Student: How does a nanobody grip a helical surface that mixes greasy side chains with polar and charged ones? The target is a DUF3574 domain-containing protein from Bacillota.

Target sequence: MAYTGWLRERKRGKRSMYETKIYVGLNDSETMTQHFSTEKYVSILKNVCYSYHVAFSFSVVQGGYFHEDGQYTQENTLVLILIDTDKDIVNEIAKDLCVFFHQESVLITEDEIRAYYVNERL

Starting nanobody, numbered sequentially along its chain: EVQLVESGGGLVQPGGSLRLSCAASGFTFSNYFMSWVRQAPGKGLEWIGHIKIAGYTNYNPSLKSLVTISRDNSKNTLYLQMNSLRAEDTATYYCARVDLYTDEDPDESFDYWGQGTTVTVSS

Computed backbone of the complex, before any changes:
């Protein structure tokens, strides 16, 4: 149980922080193929994030899954990583990515985290 | 083929309000961020703001209290509401389509522009 402070100022309350990941496949939902280079999709991802003025990081990964008929598909995927970002902004970014990446949906995962910065002097 | 046509400009008294419209055709309007930009006589271009696909907006901080951008995707139309107009708001107002596929700053990257509509604020 976090203490309350300050009155509130003496509270060293740990507020819940979240790491949010948005998984965006690069295969077009209608053709099931990748229409632009991965580098181009990275540029689009960055421009979307810039337009919301959010801090972000990302990784390029390869995903794979089996269809119901047993066929295997591989797909390049971008994983957008957002730390302590408002849920409304996360949802807006996800909606924009659906449109620009021509996806029916994107996967969002949310993990509660504890995070802190280490400063040179402290 | 891509066309953006502004309308609604004209003469307005200081303190007045005006709503500009931009009719879009030749592309899937609902898939694009759209922007308003203005140019006062003898001045450079000034970004007003943009509206994203789902309606989220960003504004030039110096204009935020004076303007509201909206869109109606069913009518392929972008709107700019301006209130409390001043003589310094006299300008040609342009509708522009944002190009997010550029390596440049998206707030300055527009691939199609309208011809503009002129607003004159004068007593």
């Amino acid at each position: 149980m976090a203490y309350t402070g300050w009155l509130r100022e003496r509270k060293r309350g740990k507020r819940s922080m979240y790491e949010t990941k948005i998984y965006v496949g690069l295969n077009d939902s209608e053709t099931m193929t990748q229409h632009f280079s991965t580098e181009k999709y990275v540029s689009i991802l960055k421009n979307v994030c810039y337009s919301y003025h959010v801090a972000f990081s990302f990784s390029v990964v390869q995903g794979g899954y089996f269809h119901e008929d047993g066929q295997y598909t591989q797909e390049n995927t971008l994983v957008l990583i957002l730390i302590d970002t408002d849920k409304d902004i996360v949802n807006e970014i996800a909606k924009d990515l659906c449109v620009f990446f021509h996806q029916e949906s994107v996967l969002i995962t949310e993990d509660e985290i504890r995070a802190y910065y280490v400063n040179e002097r402290l | 083929e891509v066309q953006l046509v502004e309308s609604g400009g004209g003469l307005v008294q200081p303190g007045g309000s005006l709503r500009l419209s931009c009719a879009a055709s030749g592309f899937t309007f609902s898939n694009y961020f759209m922007s308003w930009v203005r140019q006062a006589p003898g001045k450079g271009l000034e970004w007003i703001g943009h509206i994203k696909i789902a309606g989220y907006t960003n504004y030039n901080p110096s204009l935020k209290s004076l303007v509201t951008i909206s869109r109606d995707n069913s009518k392929n139309t972008l709107y700019l509401q301006m209130n409390s107009l001043r003589a310094e708001d006299t300008a040609t107002y342009y509708c522009a389509r944002v190009d997010l596929y550029t390596d440049e700053d998206p707030d300055e990257s527009f691939d199609y522009w309208g011809q503009g509509t002129t607003v004159t604020v004068s007593s």

Tutor: It has to cover nonpolar surface while giving partners to the polar groups it shuts off from water. All structures and binding changes here are computed, not measured.

Student: Suppose someone swaps in F33K in CDR1 and A54M in CDR2. Is that an upgrade for binding?

Tutor: No, a predicted downgrade, so the starting design remains our baseline. Binder F33 rests against target D96 and F100, while A54 only grazes target E92 and K95. The mutant has no reliable pose. Losing the aromatic packing may be the cost, but the two mutations cannot be judged separately.

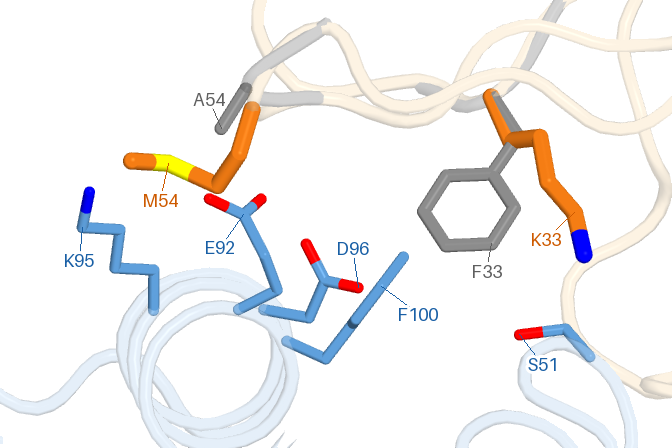
F33K and A54M laid onto the earlier pose near target E92, K95, D96 and F100, with old side chains gray, new ones orange and target residues blue. These views use one predicted model apiece and draw its polar contacts as dashes; the discussion ignores those that don't recur across predictions.

Student: Rate N31Y, in CDR1: helps, hurts, or neutral?

Tutor: It hurts predicted binding and is dropped. Binder N31 lies against target V99. The tyrosine mutant cannot be placed with confidence, so its contacts offer no explanation.

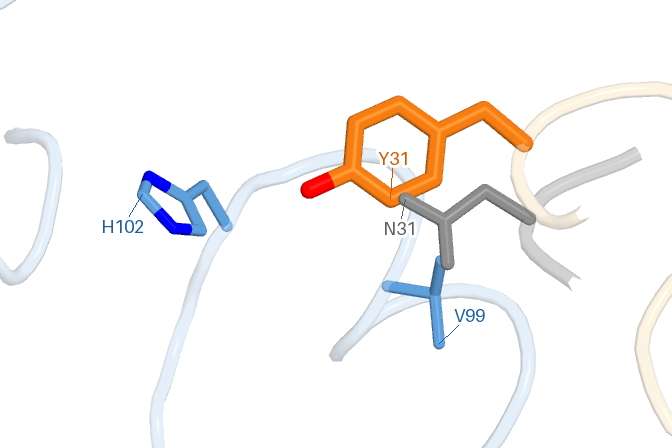
N31Y beside target V99 and H102.

Student: Is the N31G mutant going to bind the target worse?

Tutor: Yes, worse in the prediction, so N31 stays. Glycine removes the side chain that meets target V99 and loosens the backbone. Either might matter, but the mutant's pose is uncertain.

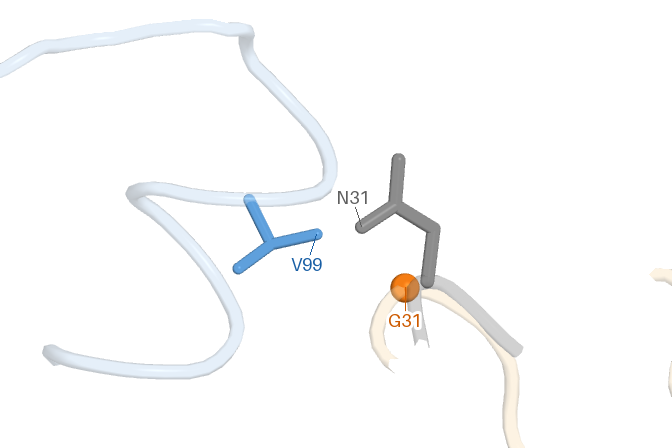
N31G beside target V99.

Student: What consequence do I53L in CDR2 and T102R in CDR3 have together?

Tutor: Predicted binding becomes stronger, and both enter the baseline. Binder I53 contacts target V99 and F100; leucine keeps those and also reaches D96. Binder position 102 makes a backbone hydrogen bond to target N47 with either side chain. Branching farther from the backbone may help leucine fit, though the gain belongs to the pair.

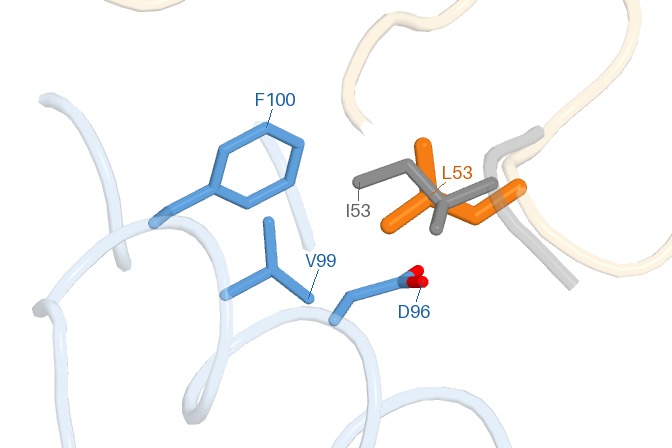
I53L among target D96, V99 and F100.

Student: Does K52R, in CDR2, do anything to binding at all?

Tutor: Yes, it is predicted to weaken it greatly, so lysine stays. Binder K52 lies against target S51 and Y52 and hydrogen-bonds to the S51 backbone. Arginine preserves the charge, yet yields no dependable pose. Perhaps its broad guanidinium group is hard to accommodate there.

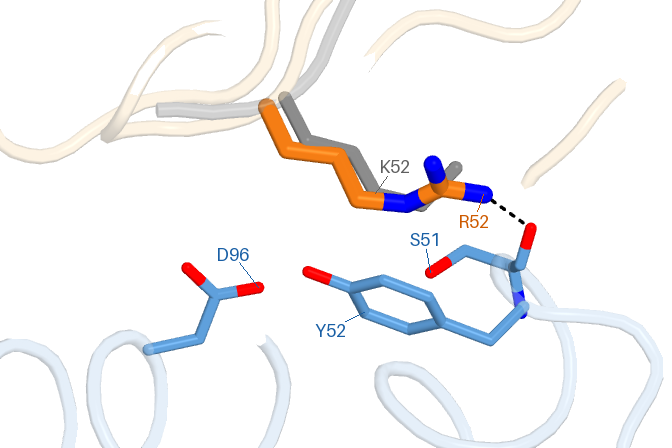
K52R near target S51, Y52 and D96.

Student: Would swapping in F33I, with Y56F in CDR2, be an upgrade?

Tutor: No, a large predicted downgrade, and neither is kept. In this baseline, binder F33 touches target S51, D96 and F100, and binder Y56 leans on target Y52 and I89. One mutation removes a ring and the other a hydroxyl. With both changed and no trustworthy pose, the blame cannot be divided.

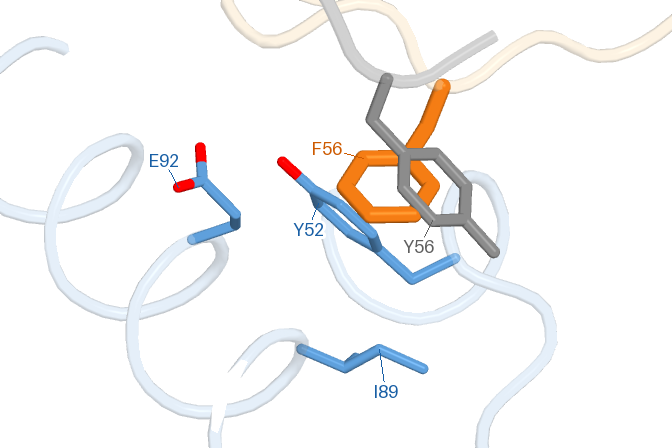
Y56F near target Y52, I89 and E92.

Student: How does N31W with E104G in CDR3 rate: helpful, harmful, or neutral?

Tutor: Neutral in the model, so the baseline stands. Tryptophan meets target V99 as asparagine does, and binder position 104 only brushes target N47 before and after. Tolerance of tryptophan suggests that bulk alone does not explain N31Y, although the surrounding sequence differs.

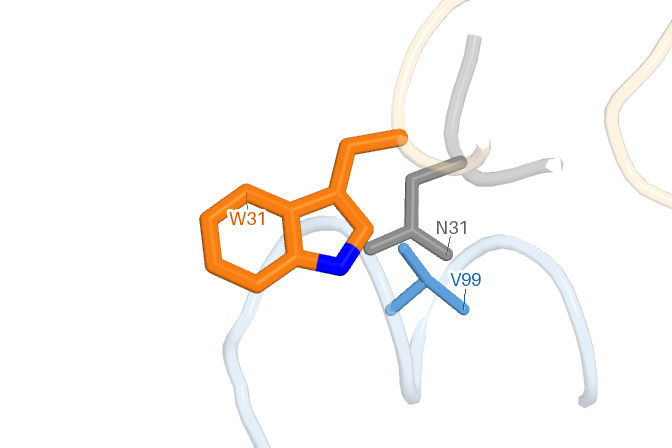
N31W beside target V99.

Student: Will the N31D mutant bind worse?

Tutor: No, it is expected to bind about equally, and it is not carried forward. Aspartate has nearly the shape of asparagine and keeps the contact with target V99. The added charge seems to matter little.

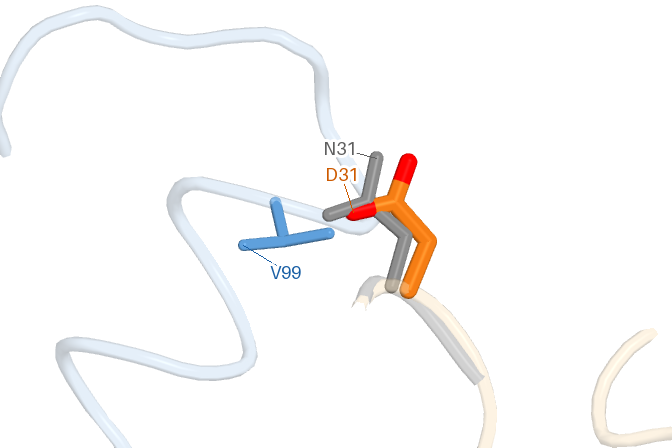
N31D beside target V99.

Student: What does D103K, in CDR3, mean for binding?

Tutor: Computed binding becomes weaker, so aspartate stays. Binder D103 hydrogen-bonds to target S43 in the starting design but only skims it in this baseline. Lysine skims target E39 and S43. Such faint contacts don't explain the loss, though reversing the charge may disturb the local electrostatics.

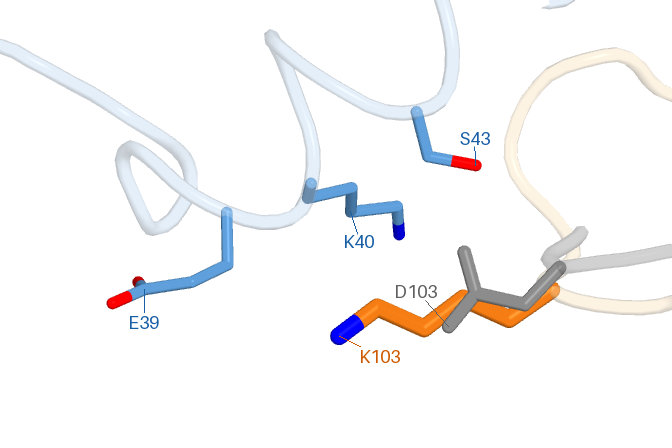
D103K near target E39, K40 and S43.

Student: Does F33Y have any effect on binding?

Tutor: Yes, it greatly strengthens predicted binding and joins the baseline. Like phenylalanine, tyrosine sits against target D96 and F100, but it also hydrogen-bonds to D96. The only chemical addition is a hydroxyl, so the likely benefit is a partner for that carboxylate with the ring packing preserved.

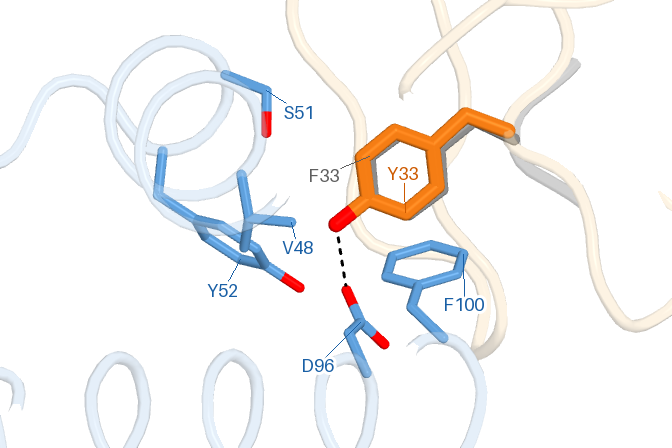
F33Y among target S51, D96 and F100.

Student: Suppose Y101F goes into CDR3. Is that an upgrade?

Tutor: No, more of a wash by prediction, and tyrosine stays. Either ring lies against target K40 and I44. This hydroxyl appears dispensable, unlike the one at binder position 33, which has a specific partner.

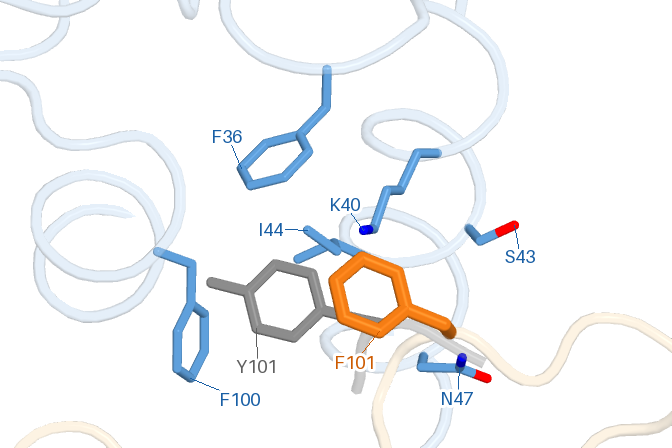
Y101F near target K40, S43 and I44.

Student: Does L100I, in the binder's CDR3, help, hurt, or come out neutral?

Tutor: It helps in the model and becomes part of the baseline. Isoleucine retains leucine's backbone hydrogen bond to target N47 and its packing against target N47 and F100, while adding V48.

Other contacts shift too. Binder H50 gains a hydrogen bond to the target S51 backbone, and binder N58 meets target H53. Binder Y101 trades packing against target K40 for a hydrogen bond to it through its own backbone. The benefit may come from both a snugger local fit and this wider settling.

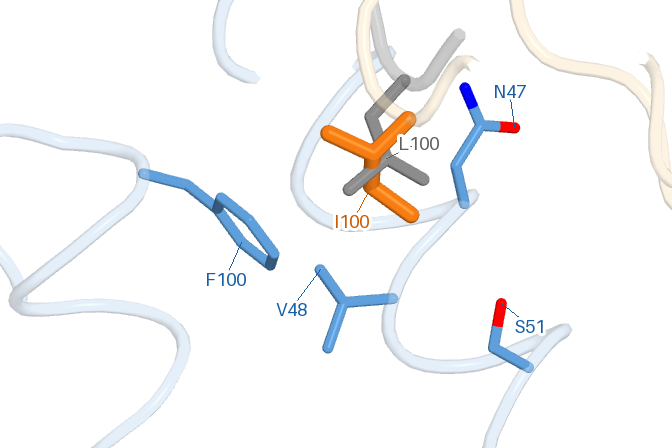
Binder L100I among target N47, V48, S51 and F100.

Student: Is D105A, also in CDR3, going to make binding worse?

Tutor: No, predicted binding is about equal, and D105 is retained. Its hydrogen bond to target N47 uses the binder's backbone, which alanine also supplies. That probably explains why the carboxylate can go.

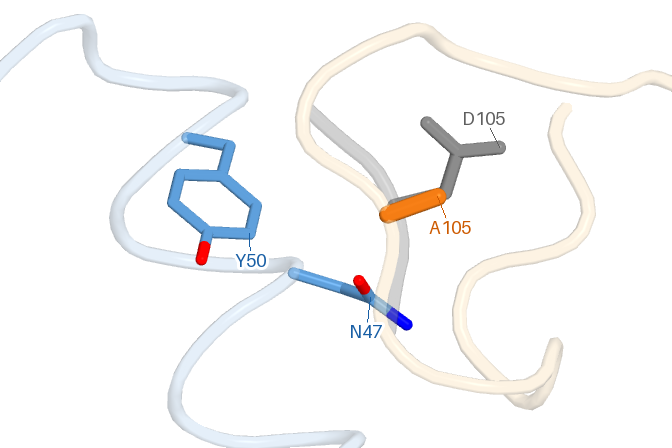
D105A near target N47 and Y50.

Student: What consequence does K52T have?

Tutor: Essentially none for modelled binding, so the baseline keeps lysine. Threonine gives up lysine's contacts with target S51, but still touches target Y52 and now hydrogen-bonds to it. Binder N58 picks up a hydrogen bond to the S51 backbone, which may compensate. Positive charge thus seems unnecessary here, consistent with arginine's trouble being one of shape.

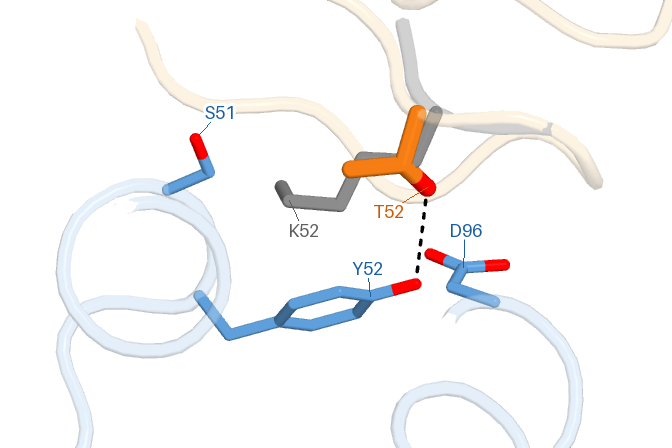
K52T near target S51, Y52 and D96.

Student: Does N31V do anything to binding?

Tutor: Not really, it is predicted to be neutral, and asparagine stays. Valine touches target V99 just as asparagine does, and making that contact more hydrophobic brings no evident reward.

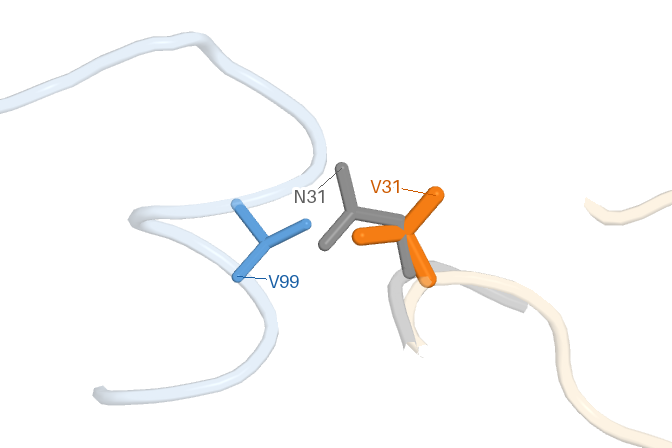
N31V beside target V99.

Student: Which design comes out best overall?

Tutor: The one carrying F33Y, I53L, L100I and T102R. It is predicted to bind far better than the start, with a confidently modelled interface.

Its sequence: EVQLVESGGGLVQPGGSLRLSCAASGFTFSNYYMSWVRQAPGKGLEWIGHIKLAGYTNYNPSLKSLVTISRDNSKNTLYLQMNSLRAEDTATYYCARVDIYRDEDPDESFDYWGQGTTVTVSS

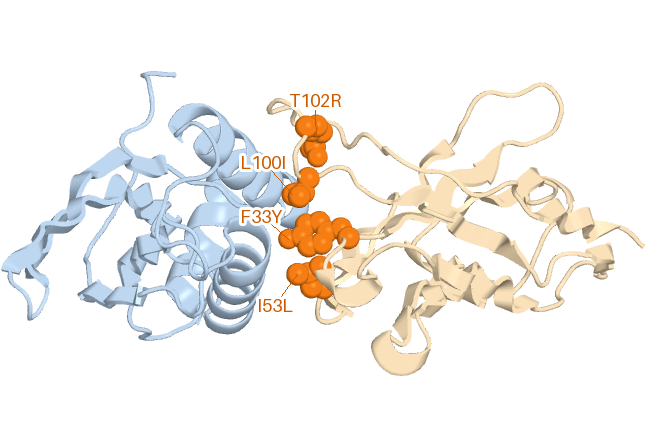
The whole final complex, with the target pale blue, the binder pale orange and side chains that differ from the start as orange spheres.

Student: So what does this target want from a binder?

Tutor: The predictions favor nonpolar packing around target V48, V99 and F100, with hydrogen bonds to the polar groups alongside. At binder position 33, that means tyrosine, whose ring covers target F100 while its hydroxyl can reach D96. At binder position 100, isoleucine is preferred to leucine. Binder L53 and R102 are favored as a pair, with leucine on the same nonpolar patch and arginine, in the final model, adding a side-chain hydrogen bond to target N47.

CDR3 also holds target N47 through its backbone at positions 100, 102 and 105, while aromatic rings at binder positions 56 and 101 cover target I89 and I44, respectively. Binder E104 forms a salt bridge with target K46 in the final model, so its earlier neutral replacement alongside N31W may not carry over.

Binder position 52 accepts lysine or threonine, and no substitution tried at 31 improves on asparagine. The predictions argue against arginine at 52, lysine at 103, tyrosine or glycine at 31, and both paired mutations that remove the ring at 33.